User: A loop tyrosine, flanked by aspartates and an isoleucine, marks this site on a putative tRNA (cytidine(34)-2'-O)-methyltransferase from an unclassified Helicobacter.

The target sequence is: MSLHIVLHSPQIPPNTGNIARLCIALDATLHLIKPLGFDISSSKVKRSGLDYWDILRLVVHENLESFLSLPLQTCLHKALSSKATKPYYKEEYSKAKNEGQDVYLHFGSEDRGFEEDFYKSYLSRELTTIPMHKNCRCLNLSNAVAVVAYDYYTKMLG

The starting minibinder is: HEEQLEKFRQQQQALLDSEPKNLEEFKKMVLASRAVSDAMTAYIKMLAANGLITAEEQAALFKELMKYKPKMAPKIMAFFARYDAEQAKKQ

Predicted structure:
């Protein structure tokens, strides 16, 4: 039973670096689905975590199809999309709490969100959103991950 | 199987009580905490798969493990904050 953070085509190195640190703290696995907007060996990605990147659980996928080929359909997949109306906090994570079900939280790229093939896949069955004021357009990717990941951990507590 | 579960709990508490003073000790603490969590998860699954615990007992054990993981997060984030502050002074 584990938490997985899946970044679809992340573009901004500091966001991915901050998320990697959060994954270390939460004992979560970080998944990056290429194409990336940066080289994963880049000093900009590793700057804040240069000394401890070696303890990160990191999986890099060559493309969305590679991710979809994995036998993960029985896991819980939730995707964060501004297009959804269901708030992220409506998920109770009951199977994770009671049966140790693995949980995959999916986040689109900073500039383009999710690719078209994502919306044709089983990953798009559970779209959810972080409620925003109507004039607020986007939350920084690392902040969005932190909000949803901590909601997960708060509910696993109780 | 209760003796093995108690060993996991003792390992968890020792890690929660530890105070890593440098990056090397910090990495060891993080890796050890992860190893304990992985081993406990595998053990709970083995007990359930072999019918040695009920579904209710499995749920209780997973909830116990998930209560441990968030307790480690503040320690890890506190270390990161101290480490960042120390690195900033070197500029």
């Amino acid at each position: 039973m584990s938490l997985h953070i899946v970044l679809h085509s992340p573009q901004i190195p500091p966001n991915t670096g901050n998320i990697a640190r959060l994954c270390i703290a939460l004992d979560a696995t970080l998944h990056l689905i290429k194409p990336l907007g940066f080289d994963i060996s880049s000093s900009k990605v590793k700057r804040s975590g240069l000394d401890y990147w070696d303890i990160l659980r990191l999986v890099v996928h060559e493309n969305l199809e590679s991710f979809l080929s994995l036998p993960l359909q029985t896991c819980l997949h939730k995707a964060l999309s501004s297009k959804a109306t269901k708030p992220y906090y409506k998920e109770e994570y009951s199977k994770a709490k009671n049966e140790g079900q693995d949980v995959y939280l999916h986040f689109g790229s900073e500039d383009r969100g999710f690719e078209e093939d994502f919306y044709k896949s089983y990953l798009s069955r559970e779209l959810t959103t972080i409620p925003m004021h109507k004039n607020c357009r986007c939350l920084n990717l690392s902040n969005a991950v932190a909000v949803v990941a901590y909601d997960y951990y708060t509910k696993m507590l109780g | 199987h209760e003796e093995q579960l108690e060993k996991f709990r003792q390992q968890q508490q020792a890690l929660l009580d530890s105070e890593p003073k440098n990056l090397e000790e910090f990495k060891k603490m993080v890796l050890a905490s992860r190893a304990v969590s992985d081993a406990m998860t595998a053990y709970i699954k083995m007990l359930a798969a072999n019918g040695l615990i009920t579904a209710e007992e499995q749920a209780a054990l997973f909830k116990e493990l998930m209560k441990y993981k968030p307790k480690m997060a503040p320690k890890i984030m506190a270390f990161f904050a101290r480490y960042d502050a120390e690195q900033a002074k070197k500029q």

How does it sit?

Model: Binder helix 2 lies along target D51, Y52 and I55, while helix 3 runs from around target M1 and Y153 to A25 and R21. All structures and outcomes here are predicted, not measured. Each design is built on and compared with the reference, the best so far.

User: Tell me what Q58N, F80D and D84K together do to predicted affinity.

Model: They lower it. In helix 3, D80 gains a salt bridge to target R21 but loses I24, and K84 replaces a salt bridge to R21 with like charge. Binder position 58 stays peripheral. Repulsion may contribute, but the substitutions are not separated.

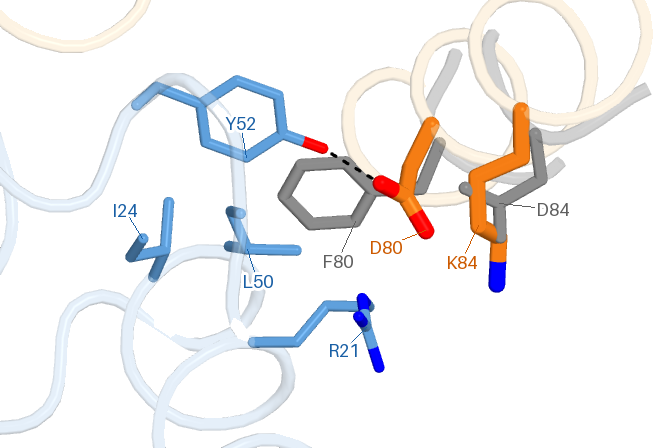
F80D and D84K near target R21, I24 and Y52, with old side chains gray, new ones orange and target residues blue. Each close-up shows one of several predicted models, with close polar atoms joined by dashes; the description keeps to bonds found in a majority of the models.

User: Characterise the predicted outcome of K27E, D38G and F80L.

Model: Greatly impaired binding. In helix 2, K27 forms a salt bridge with target D54, hydrogen-bonds to the D51 backbone and touches Y52 and I55; E27 keeps only I55. G38 loses the salt bridge to target R57, and L80 retains only target Y52. An acid facing aspartates is a plausible culprit.

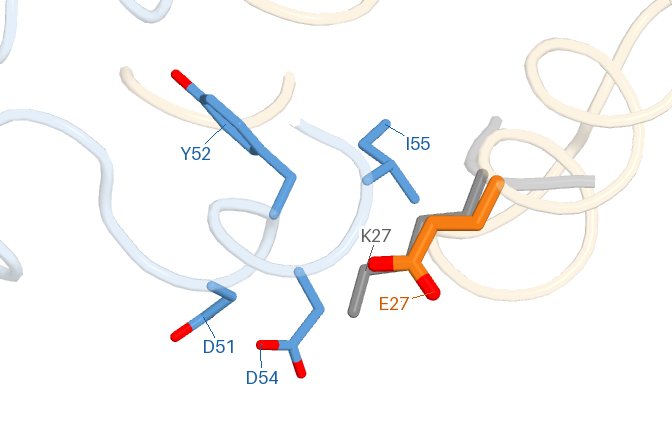
K27E beside target D51, Y52, D54 and I55.

User: Up, down or flat: where does modelled binding go with L23K, V30W and F62N?

Model: Down. W30 reaches more of the target, adding I24 and D27, but N62 loses target E99 and G100, and K23 loses D51. Binder R34 and K69 also lose their salt bridges to target D27, perhaps disturbed by the bulky ring.

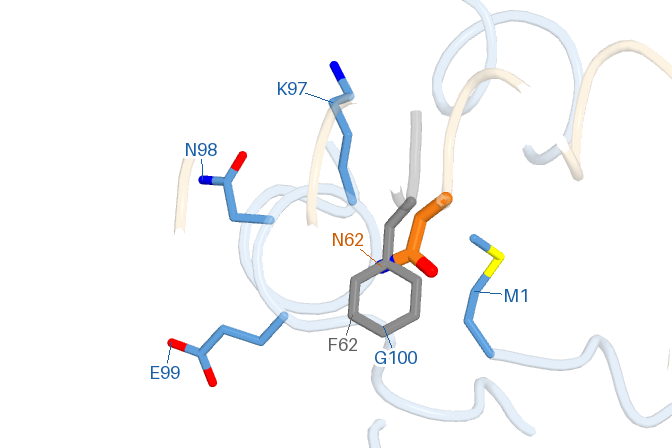
F62N near target M1, E99 and G100.

User: What does L23K alone do to predicted affinity?

Model: It leaves it about unchanged. This helix 2 lysine keeps leucine's contacts with target D51 and Y52 and adds a salt bridge to D51, while binder R34 loses its bridge to D27. The previous drop therefore probably involves V30W or F62N.

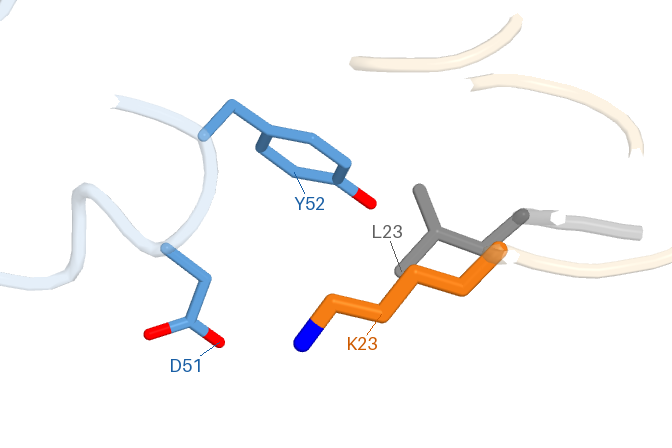
L23K beside target D51 and Y52.

User: Characterise the computed outcome of F80E.

Model: Essentially unchanged binding. Glutamate keeps target Y52 but gives up R21 and I24. Binder I76 now reaches I24 and binder D84 hydrogen-bonds to Y52, which may compensate for the missing ring.

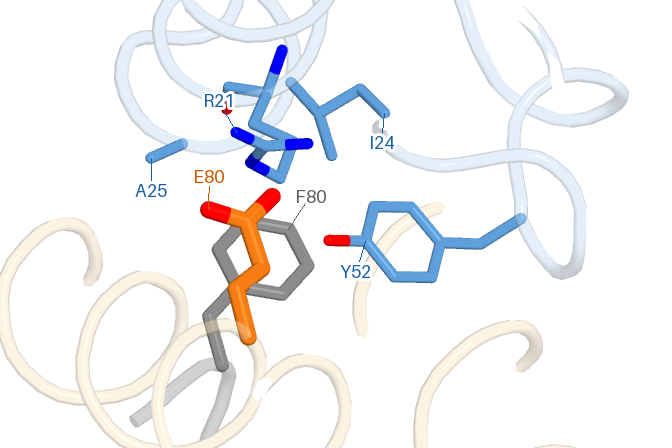
F80E among target R21, I24, A25 and Y52.

User: Up, down or flat for predicted binding with K69E?

Model: Down. In helix 3, K69 pairs with target D27 and hydrogen-bonds to the M1 backbone. Glutamate stays against target Y153 but loses both bonds and brings negative charge near D27, the likely cost.

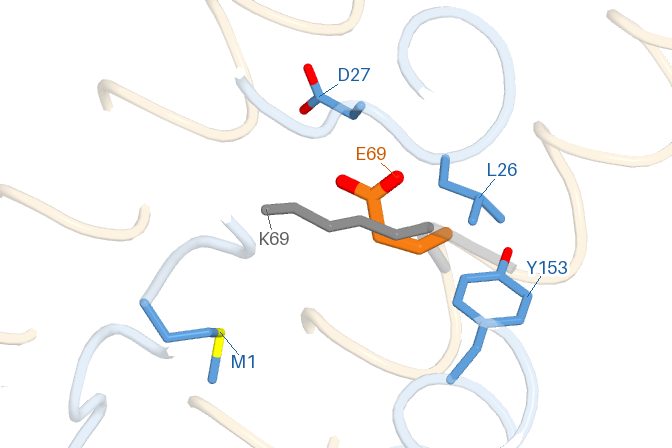
K69E near target M1, D27 and Y153.

User: Tell me what K27Y does to modelled affinity.

Model: It lowers it. Tyrosine touches target D54 and I55, but the D54 salt bridge, D51 backbone hydrogen bond and Y52 contact disappear. This acidic loop appears to prefer lysine's flexible, positive side chain.

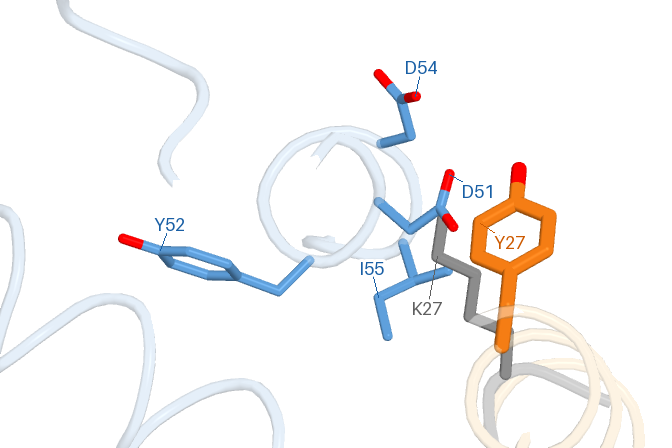
K27Y beside target D51, Y52, D54 and I55.

User: Characterise the predicted outcome of R34Q.

Model: Improved binding, making this the reference. In helix 2, R34 forms a salt bridge with target D27 but sits near positively charged R57. Glutamine gives up the bridge, keeps the hydrogen bond to the target I55 backbone and adds a backbone hydrogen bond with R57. Relief from repulsion may outweigh the lost pairing.

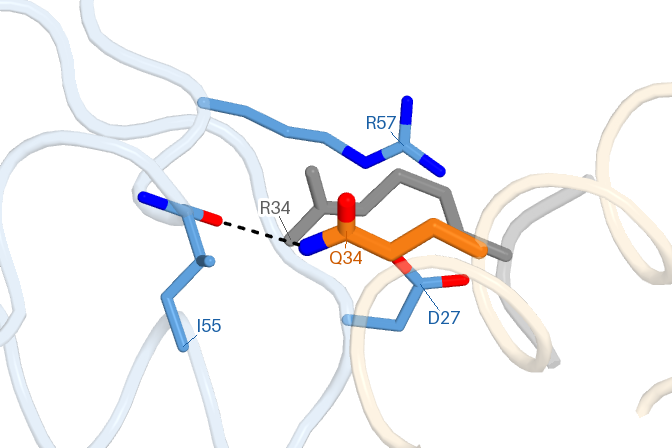
R34Q among target D27, I55 and R57.

User: Is computed binding up, down or flat with Q58N?

Model: Flat. Q58 only grazes target E99, and the shorter asparagine makes no lasting contact, so there seems little to lose.

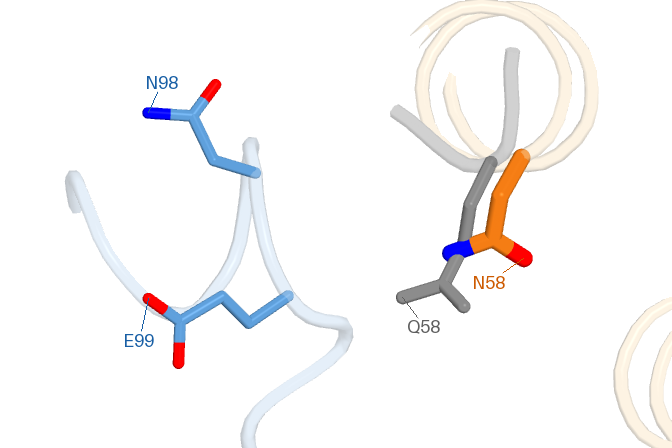
Q58N near target N98 and E99.

User: What do F62L, P74A and F80Y do to predicted affinity?

Model: They raise it, and all three enter the reference. Y80 loses target I24 but keeps R21 and Y52 and hydrogen-bonds to the R21 backbone. L62 keeps target M1 and E99, losing G100, whose backbone now bonds to binder K45. Position 74 has no steady contact either way, though alanine generally suits a helix better than proline. No substitution can take sole credit.

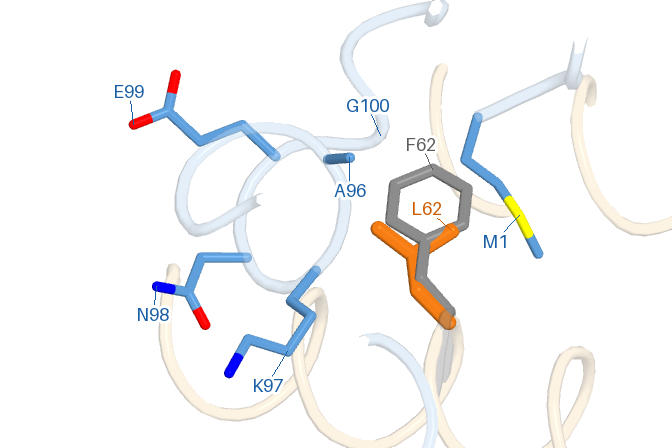
F62L near target M1, E99 and G100.

User: Characterise the modelled outcome of I76L.

Model: Impaired binding. In helix 3, leucine keeps target A25 and adds I24, yet binder K45 loses its hydrogen bond to G100 and binder K67 loses L157. Its different branching may shift the helix; the local contacts alone don't explain the drop.

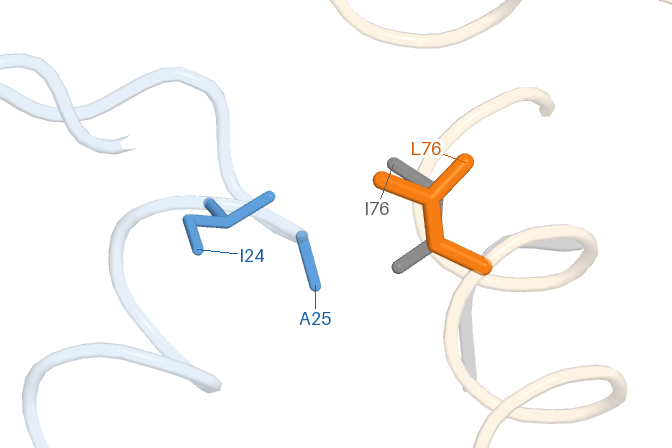
I76L beside target I24 and A25.

User: Up, down or flat for predicted binding with K45F?

Model: Flat. In helix 2, phenylalanine still touches target G100 but loses lysine's hydrogen bond there and its salt bridge to D102. Those bonds seem dispensable, perhaps because they lie at the rim.

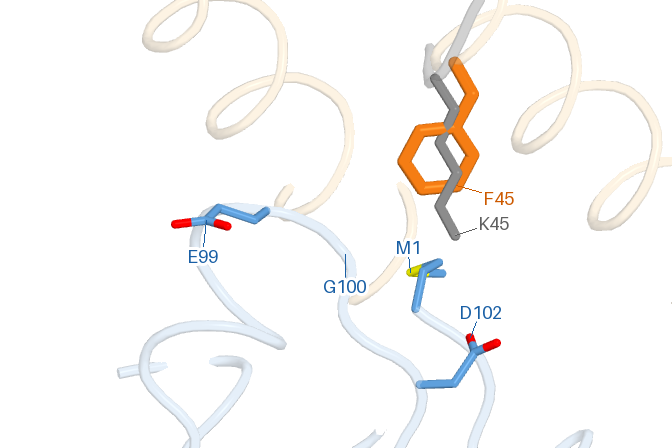
K45F near target G100 and D102.

User: Tell me what Q34I, K45G and Q58I do to computed affinity.

Model: They lower it sharply, and the binder cannot be placed reliably, so the new contacts are unknown. Isoleucine lacks the amide that Q34 offers near target I55 and R57, and glycine may loosen helix 2, but both explanations are tentative.

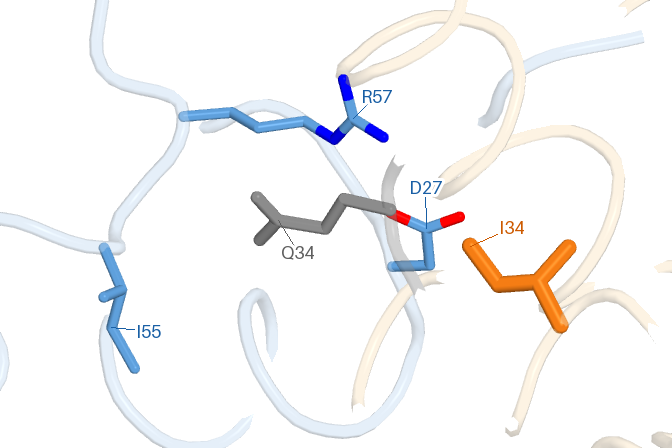
Q34I near target D27, I55 and R57, with the variant overlaid on the reference pose.

User: Characterise the predicted outcome of L62F.

Model: Roughly unchanged binding. The restored ring regains target G100 alongside M1 and E99. Either hydrophobic residue serves, suggesting the earlier gain comes from P74A, F80Y or both.

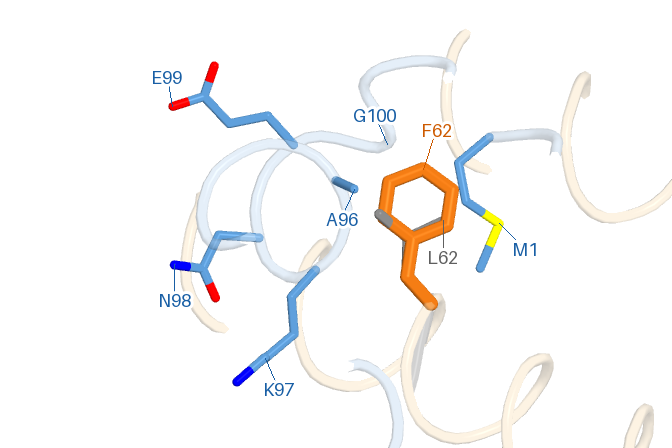
L62F near target M1, E99 and G100.

User: Does P70A send modelled binding up, down or flat?

Model: Up, and it joins the reference. In the current reference P70 only brushes target Y153 and L157, whereas alanine rests against both. Binder M66 also gains target Y152 and L157. Removing proline plausibly lets helix 3 settle closer to this hydrophobic surface.

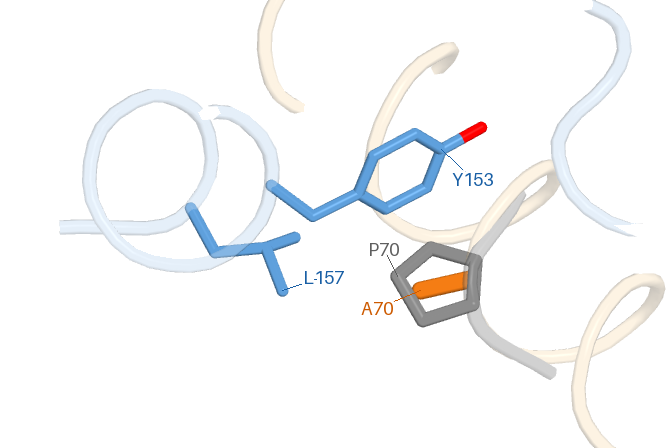
P70A beside target Y153 and L157.

User: What do L31I, K45M and Q58R do to predicted affinity?

Model: They leave it about the same, so the reference stands. R58 adds a hydrogen bond to the target N98 backbone, M45 merely skims E99 and G100, and I31 keeps I55. The extra bond at the edge brings no evident gain.

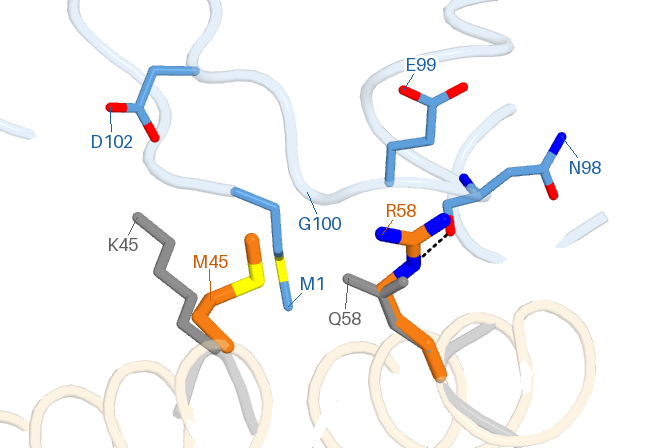
Q58R and K45M near target N98, E99, G100 and D102.

User: Characterise the computed outcome of L31I alone.

Model: Little change in binding. Both leucine and isoleucine lie against target I55 from helix 2, apparently supplying equivalent nonpolar cover.

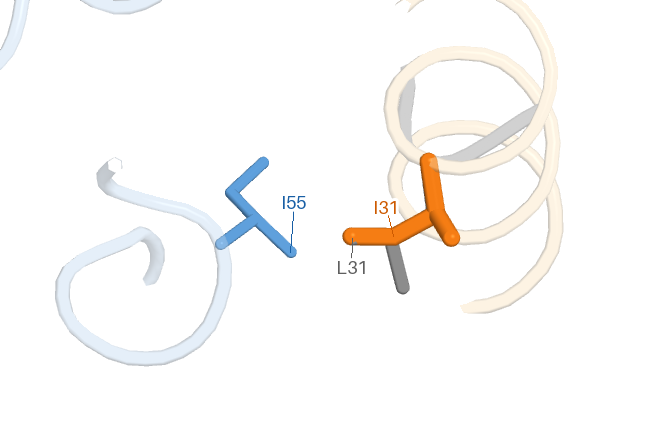
L31I beside target I55.

User: Up, down or flat for predicted binding with D38V?

Model: Flat. Valine loses the salt bridge to target R57, and binder Q34 loses R57 too, while binder K45 regains its bond to G100. Pairing with R57 appears optional.

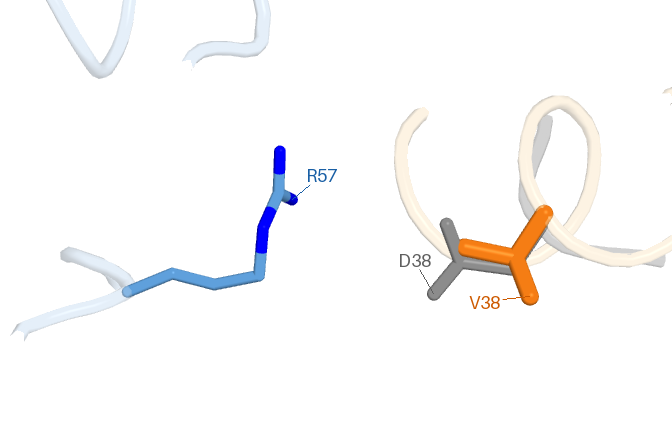
D38V near target R57.

User: Which design is best overall?

Model: The one carrying R34Q, F62L, P70A, P74A and F80Y. It is predicted to bind far better than the start, with a confidently modelled interface.

Its sequence is: HEEQLEKFRQQQQALLDSEPKNLEEFKKMVLASQAVSDAMTAYIKMLAANGLITAEEQAALLKELMKYKAKMAAKIMAFYARYDAEQAKKQ

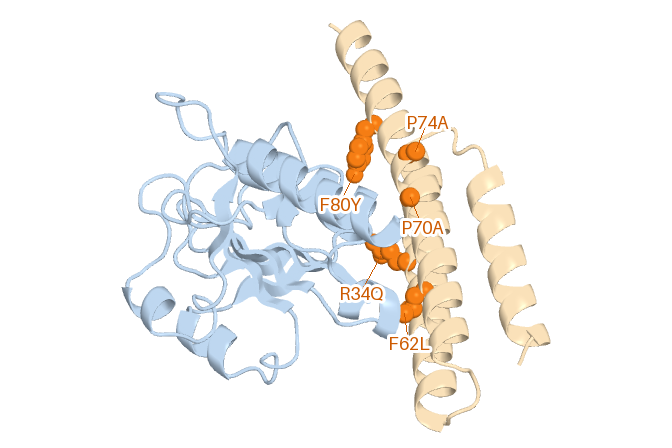
The final complex, with the target pale blue, the binder pale orange and side chains that differ from the start as orange spheres.

User: What does this target want from a binder?

Model: The predictions favor lysines at binder positions 27 and 69, facing target D54 and D27, and neutral glutamine at 34, beside target I55 and R57. They favor alanine at 70 against target Y153 and L157, and isoleucine over leucine at 76 against A25. Y80, near target R21 and Y52, and A74 are favored as a pair, their separate effects unresolved.

Nonpolar binder residues fill out the modelled interface: V30 and leucine or isoleucine at 31 on target I55, leucine or phenylalanine at 62, and M66 against target Y152, Y153, M156 and L157. Binder positions 23, 38, 45 and 58 tolerate the single substitutions tried.

The predictions disfavor an acid at 69, tyrosine at 27, arginine at 34 and proline at 70. Glutamate at 27, lysine at 84 opposite target R21, tryptophan at 30, asparagine at 62, isoleucine at 34 and glycine at 45 also warrant caution, though each appears only in combination with other substitutions.